Antibody variants against a bacterial acyl carrier protein

The surface that this antibody Fv covered on bacterial acyl carrier protein was a helix and its neighboring loops, where exposed hydrophobic side chains lay among aspartates and glutamates. All structures and binding outcomes described here were computed, not measured.

Target sequence: MPTLFERVRDVIVAQLKVKPEEVTPESHLIDDLRADSLDIVDLTIALEEAFSGDAEFEITEEDAENIRTVQDIIDFLREKGVPGD

Starting design: VH: EVQLVQSGAEVKKPGESLKISCKGSGYNFSDDAIGWVRQMPGKGLEWMGYIDLKFSIIRYSEKFKVQVTISADKSISTAYLQWSSLKASDTAMYYCARIYFSGDRGYYFDVWGQGTLVTVSS VL: DIVMTQTPLSLSVTPGQPASISCRSSQSLVYSYGITLLHWYLQKPGQSPQLLIYEASKRFSGVPDRFSGSGSGTDFTLKISRVEAEDVGVYYCMQMLQYPFTFGQGTKVEIK

Predicted starting complex, target first:
């Protein structure tokens, strides 16, 4: 079974076209992974779709403002009831 | 009321620099993005790029990436478009427009500035 | 780049008659959850563009209900049920699905 980090990394790799080794829990979406404004929106939608089977949630504009690192995504998903780690 | 007010028309010579402005009012300037659009005389609209004030991100259309600089000063609610060395082919109307985010990936230009005519002639 | 093709490029309409403008994209503009990132703008003579329709079919605030948008995928239509003198200008469709954001060539609407 993939870890929550591994599942999140796969979504990030697909959306941002980065290499898997660039993605660590500490990676900053904008500064390290070079996300732009559309990438951030696209990533939130991709995360909602990828984890819709685990929990019901939305990533609001306010949530997106507070999500800066990969770890922030993991913490958010756990708070919303996505199982892992 | 949301408004974007642009700086006045410019008449310049090739090789001169220029910085034109777009001042926003009636909303929180830092919450949205400002896009720049060129309209050459008698032609259609071309997207040049945007600056997203919320995330401090600048994105250029590849065509314009090395020709112009997009910037902003949040303290005076103003976005800028500038050239280091104008060419005659830069003669055009330049619009700024607010990119409004409607949530769910909805983006659109909802408010436009009045335009700044830039004329570059030898 | 996504190419946006408008037809016709020019349209002359008797006041009070309907008008229809077509916009075709080189690829689908439908995004996740069925959102369509296609917008319509009007540039009246001597003015800046103004938003009419966003997300293919949603009328922007203050836009008269004689304007409607429809379509999905690659084929889109803007309709004006009864053209008025104030509707003259150039109509543009625009996609914001992917960079670079692109406009159609424009459709000039005139009153005859």
């Amino acid at each position: 079974m993939p870890t929550l980090f591994e599942r999140v990394r796969d979504v990030i790799v697909a959306q941002l076209k980065v290499k898997p080794e660039e993605v660590t829990p500490e990676s900053h979406l904008i500064d390290d992974l070079r996300a732009d404004s559309l990438d951030i929106v696209d990533l939130t939608i991709a995360l909602e779709e990828a984890f819709s089977g685990d929990a019901e949630f939305e990533i609001t504009e306010e949530d997106a403002e507070n999500i800066r690192t990969v770890q922030d995504i993991i913490d958010f998903l756990r708070e919303k009831g996505v199982p892992g780690d | 009321e949301v408004q974007l007010v642009q700086s006045g028309a410019e008449v310049k010579k090739p090789g001169e620099s220029l910085k034109i402005s777009c001042k926003g009012s009636g909303y929180n300037f830092s919450d949205d993005a400002i896009g720049w659009v060129r309209q050459m005389p008698g032609k259609g609209l071309e997207w040049m790029g945007y600056i997203d004030l919320k995330f401090s991100i600048i994105r250029y259309s590849e065509k314009f990436k090395v020709q112009v600089t997009i910037s902003a000063d949040k303290s005076i609610s103003t976005a800028y478009l500038q050239w280091s060395s104008l060419k005659a082919s830069d003669t055009a109307m330049y619009y700024c427009a607010r990119i409004y985010f409607s949530g769910d990936r909805g983006y659109y230009f909802d408010v436009w500035g009045q335009g700044t005519l830039v004329t570059v002639s030898s | 780049d996504i190419v946006m093709t408008q037809t016709p490029l020019s349209l002359s309409v008797t006041p009070g008659q309907p008008a229809s403008i077509s916009c075709r994209s080189s690829q689908s503009l439908v995004y996740s959850y069925g959102i369509t990132l296609l917008h319509w703008y009007l540039q009246k003579p001597g003015q800046s563009p103004q938003l009419l329709i966003y997300e293919a079919s949603k009328r922007f605030s203050g836009v008269p209900d004689r304007f409607s948008g429809s379509g999905s995928g690659t084929d889109f239509t803007l309709k004006i049920s009864r053209v008025e003198a104030e509707d003259v200008g150039v109509y543009y469709c625009m996609q914001m699905l992917q960079y670079p954001f692109t406009f159609g060539q424009g459709t000039k609407v005139e009153i005859k």

Antibody residues carry H: for the heavy chain or L: for the light chain and are numbered sequentially along each; residues without a prefix belong to the target. Of the antibody's binding loops, the CDRs, CDR-H2 initially sat over D36 and S37, CDR-H3 and CDR-L3 met at L38, and CDR-L1 followed the helix from D42 to E49. Each variant was built on and compared with the working design, the best one up to that point.

H:R59S shortened a CDR-H2 arginine that formed a salt bridge with D36. Predicted binding was far weaker, and no reliable pose emerged. Serine has neither arginine's charge nor its reach, so loss of the bridge was the likely cause.

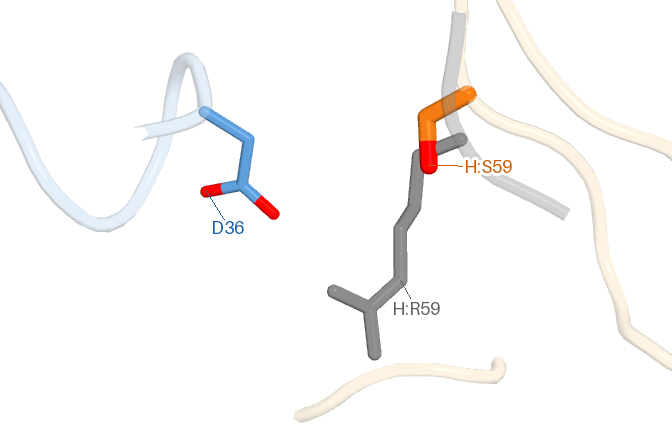
H:R59S beside target D36, with the old side chain gray, the new one orange and the target blue. Each close-up shows one of several predicted models, with close polar atoms joined by dashes; the discussion ignores those that don't recur across predictions.

H:F55L/H:F101D changed a CDR-H2 phenylalanine resting against I30, I40 and E65, and a CDR-H3 phenylalanine grazing E61. This variant was a much poorer predicted binder and could not be placed with confidence. The acidic surface may have repelled the aspartate, but the mutations were not tested separately.

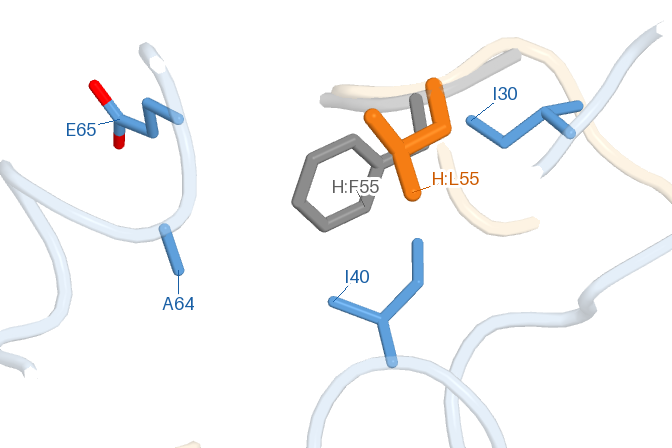
H:F55L laid onto the earlier pose, with target I30, I40, A64 and E65.

L:Y33R replaced a CDR-L1 tyrosine that touched I45 and E49 and hydrogen-bonded to E48. It was predicted to improve binding and became the working design. The arginine stayed against I45 and formed a salt bridge with E48, while H:R105 left I45. Arginine probably suited this spot because its stem can cover a hydrophobic residue while its tip pairs with an acid.

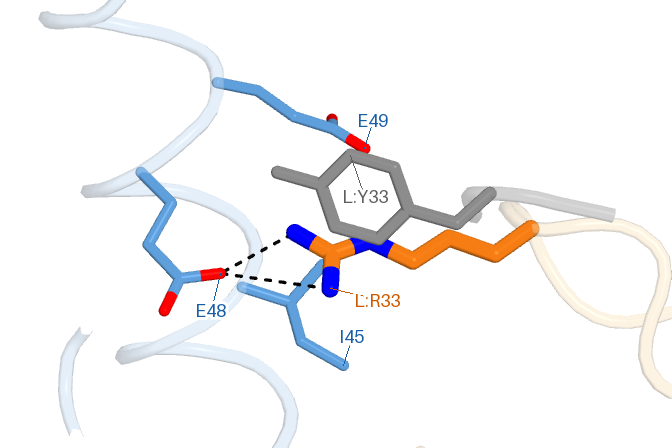
L:Y33R with target I45, E48 and E49.

H:Y50R exchanged a CDR-H2 tyrosine that lay against S37 and hydrogen-bonded to its backbone and side chain. Predicted binding was weaker. The arginine bridged to D36, but H:K54 lost its bridge with E65, H:F55 left I40, and H:D52 approached the like-charged D36. The rearrangement apparently cost more than the new pairing returned.

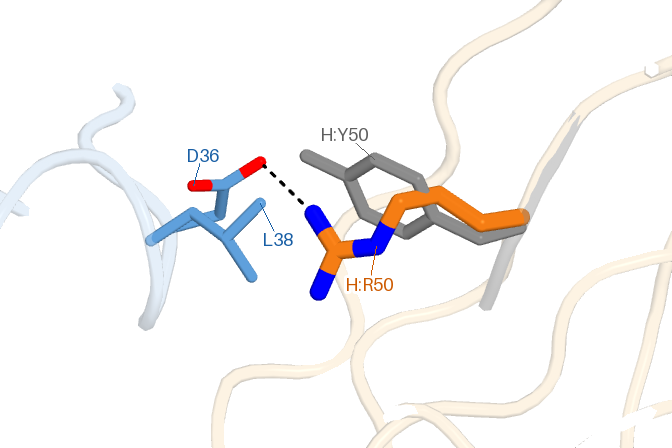
H:Y50R with target D36 and L38, the old binder laid onto the new pose.

H:R105K/H:Y107D/L:R33W altered two CDR-H3 residues covering L38 and V41, of which H:R105 also bridged to D42, along with the arginine paired with E48. The combination was predicted to impair binding severely, and its pose was uncertain. Trading an aromatic ring for an acid while removing a positive charge plausibly hurt both packing and electrostatics.

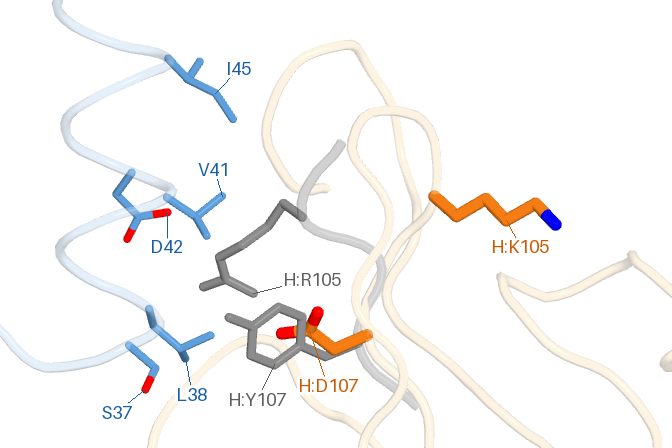
H:R105K/H:Y107D laid onto the earlier pose, with target L38, V41 and D42.

H:A33I enlarged a CDR-H1 alanine that had no consistent target contact. Predicted binding was essentially unchanged, and the mutation was not kept. The isoleucine found no steady partner either, which probably explained the indifference.

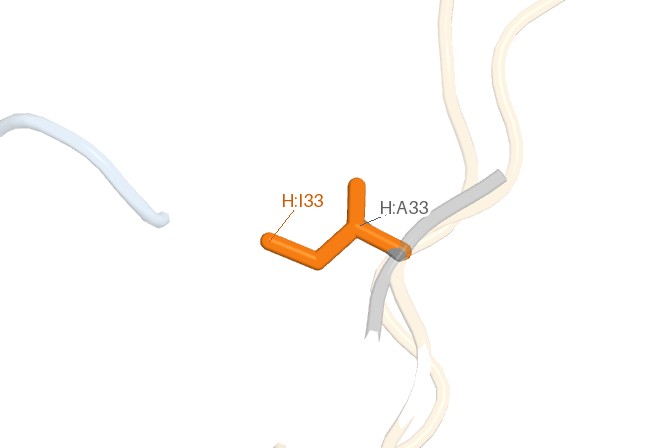
H:A33I, with no target residue near enough to draw.

H:F101L replaced the CDR-H3 phenylalanine, which now leaned on V41. The variant was about as good a predicted binder as the working design, which stayed in place. Leucine touched S37 and V41, while H:Y50 lost a hydrogen bond to S37. The aromatic ring itself seemed dispensable.

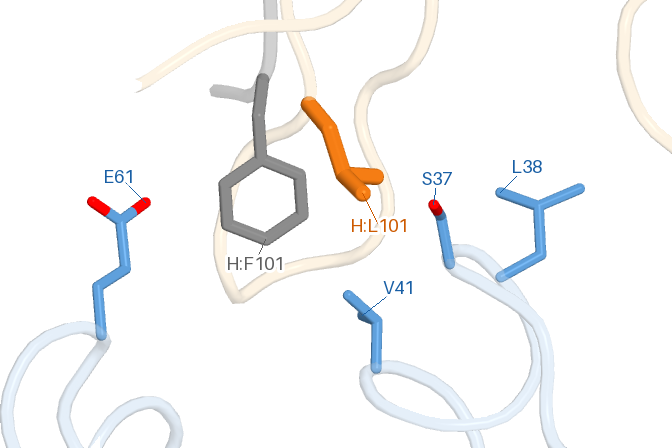
H:F101L with target S37, L38, V41 and E61.

H:F55N/H:D104E/L:Y31R changed the phenylalanine then against I30, I40 and A64, a CDR-H3 aspartate brushing I45, and a CDR-L1 tyrosine that touched I45 and hydrogen-bonded to D42. Predicted binding was stronger, and all three were carried forward. H:N55 retained I30 and hydrogen-bonded to S37, L:R31 made a salt bridge with D42, and H:E104 lay against the like-charged E61. The pose shifted, moving H:Y50 from S37 to D36 and L38. The new bridge and hydrogen bonds may have helped, though no mutation could be credited alone.

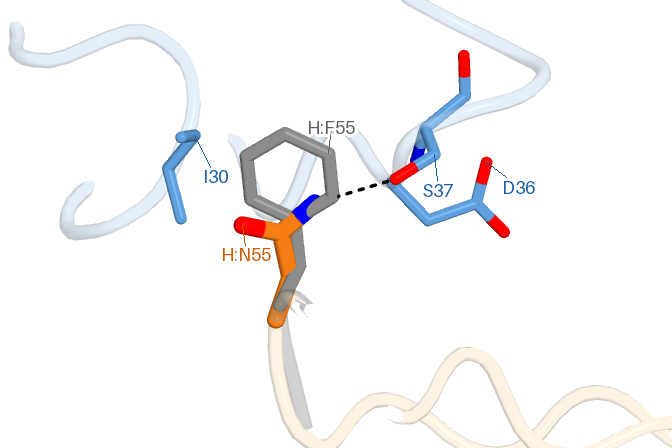
H:F55N with target I30, D36 and S37, the old binder laid onto the new pose.

H:F101Y/L:S32R added a hydroxyl to the ring now on S37 and L38 and replaced a CDR-L1 serine beside E49. The pair was predicted to weaken binding. Both positions kept their partners, and the arginine made no salt bridge with E49. Despite some shifts elsewhere, the contacts did not explain the decline.

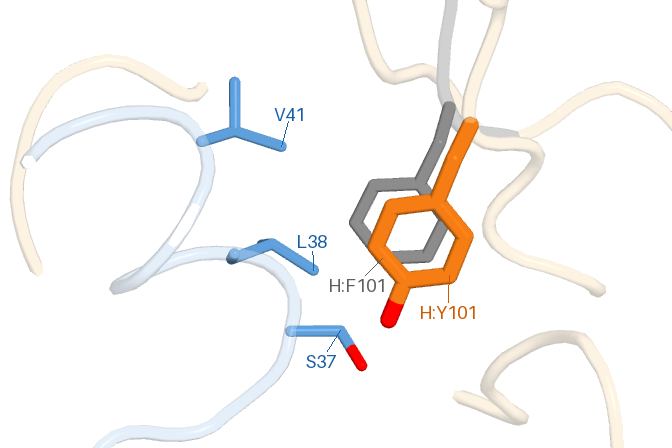
H:F101Y with target S37, L38 and V41.

H:G103L/L:F101I replaced a CDR-H3 glycine skimming E61 and a CDR-L3 phenylalanine seated on L38. The result was a far poorer predicted binder. H:L103 reached V41, T44 and E61, but L:I101 lost hold of L38, and the bridges from H:R105 to E48 and L:R33 to E58 disappeared. Those losses, or reduced loop flexibility without glycine, may have outweighed the added packing.

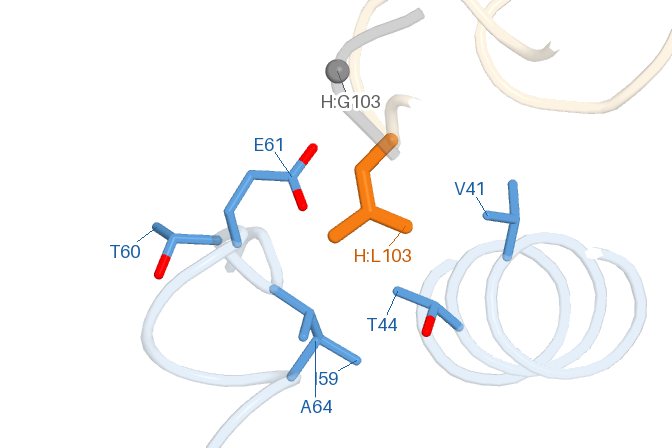
H:G103L with target V41, T44 and E61.

L:R31W swapped out the arginine that touched I45 and held D42 by a salt bridge and a backbone hydrogen bond. Predicted binding was much weaker. Tryptophan still covered D42 and I45 but made neither polar interaction, and H:R105 switched its bridge from E48 to D42. This single mutation suggested that the position needed a polar partner for D42, which bulk could not replace.

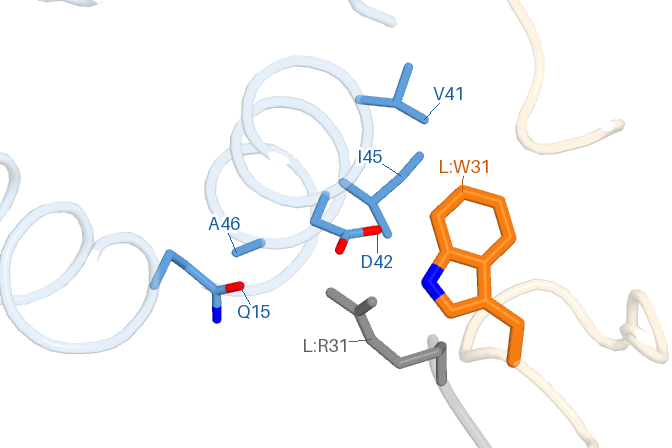
L:R31W with target V41, D42 and I45.

H:Y50A/H:D52Q/L:F101Y altered the tyrosine on D36 and L38, a CDR-H2 aspartate hydrogen-bonded to S37, and the light-chain phenylalanine on L38. Together they were predicted to weaken binding greatly, leaving no dependable pose. Although glutamine removed a negative charge near D36, disturbing the close fit around S37 and L38 probably mattered more.

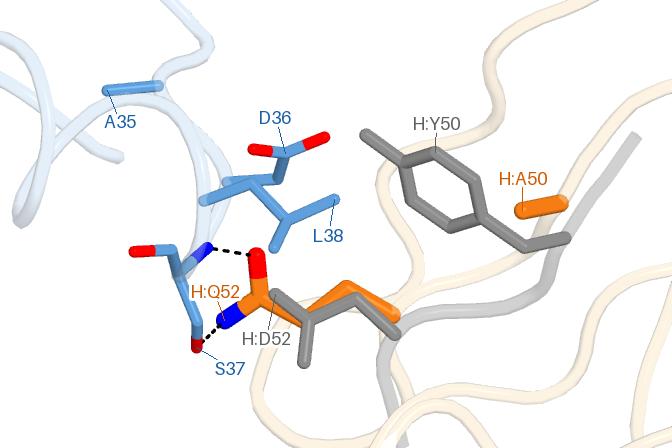
H:Y50A/H:D52Q with target A35, D36, S37 and L38.

H:R59W/L:R31L/L:R33W put hydrophobic residues in place of arginines that bridged to D36 and D39, to D42, and to E48 and E58, respectively. Predicted binding was far weaker, and the complex could not be modelled confidently. The likely reason was the loss of charge pairing at both ends of the site.

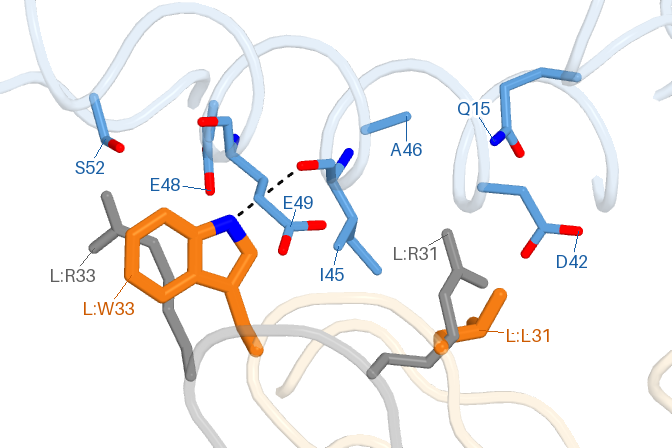
L:R31L/L:R33W with target D42, I45, E48 and E49.

H:I57P changed a CDR-H2 isoleucine lying against D36. It was predicted to impair binding. Proline still touched D36, so the local contacts offered little explanation; its rigid backbone may have suited the loop less well.

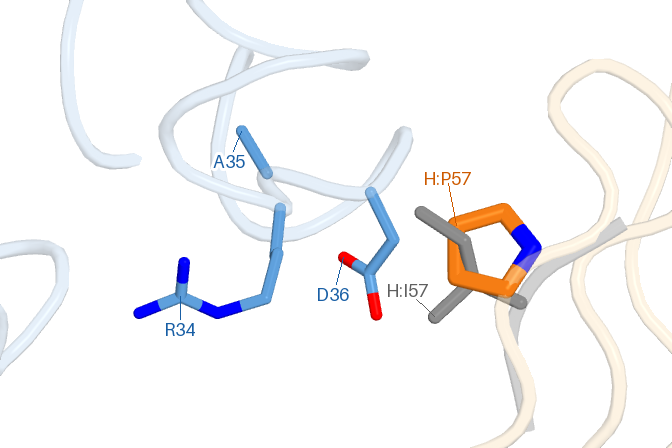
H:I57P with target R34, A35 and D36.

H:D31Y/H:E104Y/H:F109Y replaced the glutamate beside E61 and two residues, in CDR-H1 and CDR-H3, without steady target contacts. This was a poorer predicted binder. H:Y104 spread over I40, V41, E61 and A64, while the other tyrosines stayed unengaged. The contacts gave no clear cause, and the cost may have arisen within the antibody.

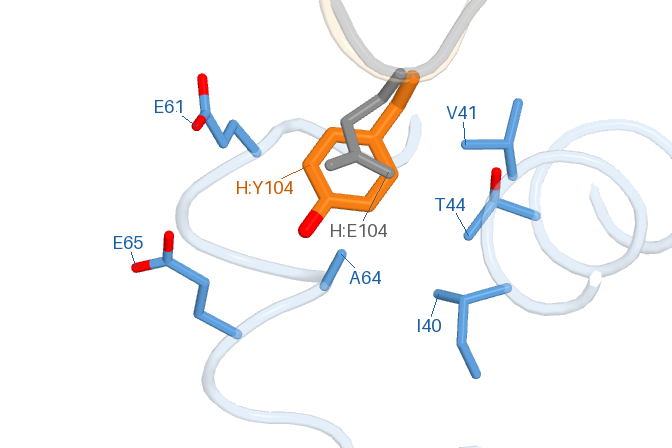
H:E104Y with target I40, V41, E61 and A64.

H:F101W/H:E104R enlarged the ring on S37 and L38 and reversed the charge next to E61. Predicted binding was much weaker. The arginine only grazed E61, the tryptophan sat on V41, and H:Y107 lost its packing against V41 and D42. The larger ring may have crowded the loop, with no salt bridge to E61 to compensate.

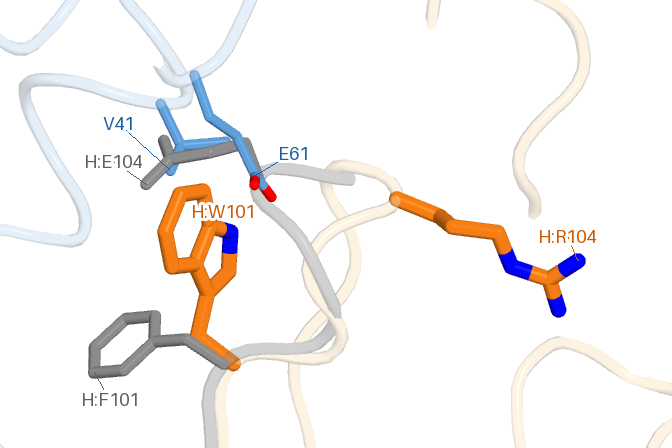
H:F101W/H:E104R with target V41 and E61, the old binder laid onto the new pose.

H:E104D shortened the glutamate touching E61, restoring the starting residue. It was predicted to strengthen binding and was kept. The aspartate made no steady target contact, while H:R105 gained packing on V41 and I45 and a hydrogen bond to T44. Withdrawing the acid probably eased repulsion without adding the bulk of tyrosine or arginine.

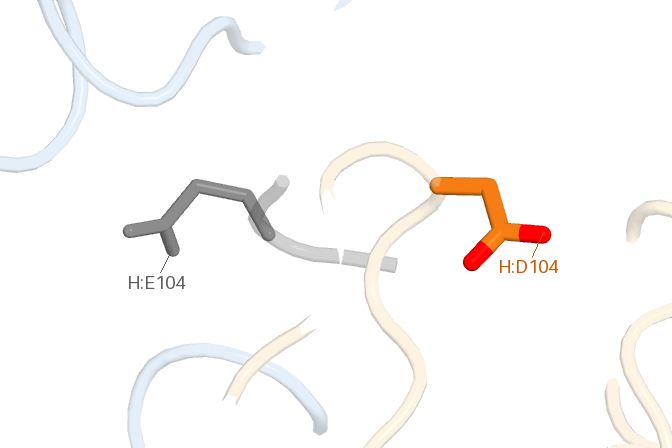
H:E104D, the old binder laid onto the new pose, with no target residue near enough to draw.

H:A33I/H:F101I changed the unengaged CDR-H1 alanine and the phenylalanine then covering S37, L38 and V41. The variant was a better predicted binder and became the working design. H:I101 touched L38 and V41, and both H:I33 and the unchanged H:I99 now reached L38. Since H:A33I alone had been neutral earlier, its new contact may have depended on the smaller neighbor or the shifted pose.

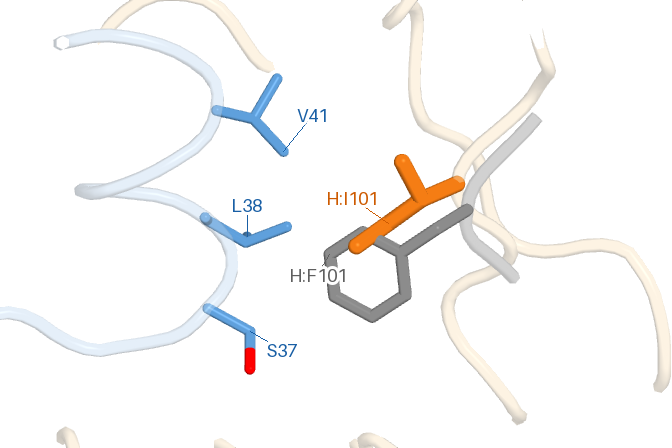
H:F101I with target S37, L38 and V41.

That variant was the best overall and a far better predicted binder than the start, with a confidently modelled interface. It carried H:A33I/H:F55N/H:F101I/L:Y31R/L:Y33R.

Final design: VH: EVQLVQSGAEVKKPGESLKISCKGSGYNFSDDIIGWVRQMPGKGLEWMGYIDLKNSIIRYSEKFKVQVTISADKSISTAYLQWSSLKASDTAMYYCARIYISGDRGYYFDVWGQGTLVTVSS VL: DIVMTQTPLSLSVTPGQPASISCRSSQSLVRSRGITLLHWYLQKPGQSPQLLIYEASKRFSGVPDRFSGSGSGTDFTLKISRVEAEDVGVYYCMQMLQYPFTFGQGTKVEIK

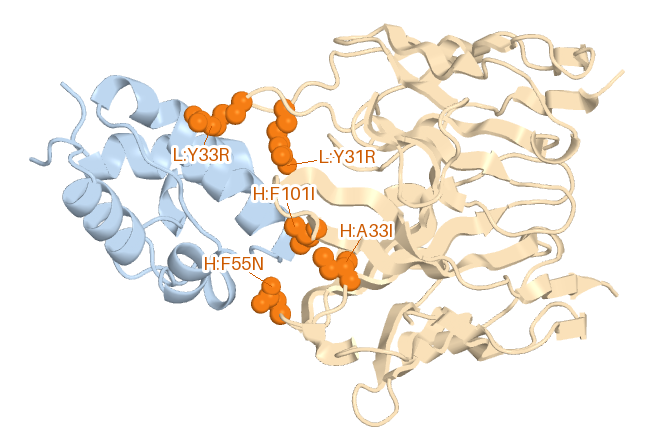
The final complex, with the target pale blue, the binder pale orange and side chains that differ from the start as orange spheres.

The predictions favored a binder that enclosed the helix's hydrophobic residues and paired the surrounding acids with arginines. At the center, L38 was covered by H:I33, H:I99 and H:I101 and the rings of H:Y50, H:Y107 and L:F101, with H:I101 and H:Y107 extending to V41. Around them, H:R59 paired with D36 and D39, L:R31 with D42, and L:R33 and H:R105 with E48, the latter three also lying on I45. The short polar side chains of H:D52 and H:N55 hydrogen-bonded to S37, and H:D104 fared best as a short residue clear of E61.

The predictions disfavored replacing the bridging arginines with small or hydrophobic residues, and putting proline in place of H:I57. Added acids or bulk in CDR-H3 also looked unfavorable, though that evidence came from combined mutations. Positive charge alone was not enough: arginine was favored where it reached an acid while preserving the packing its predecessor had supplied.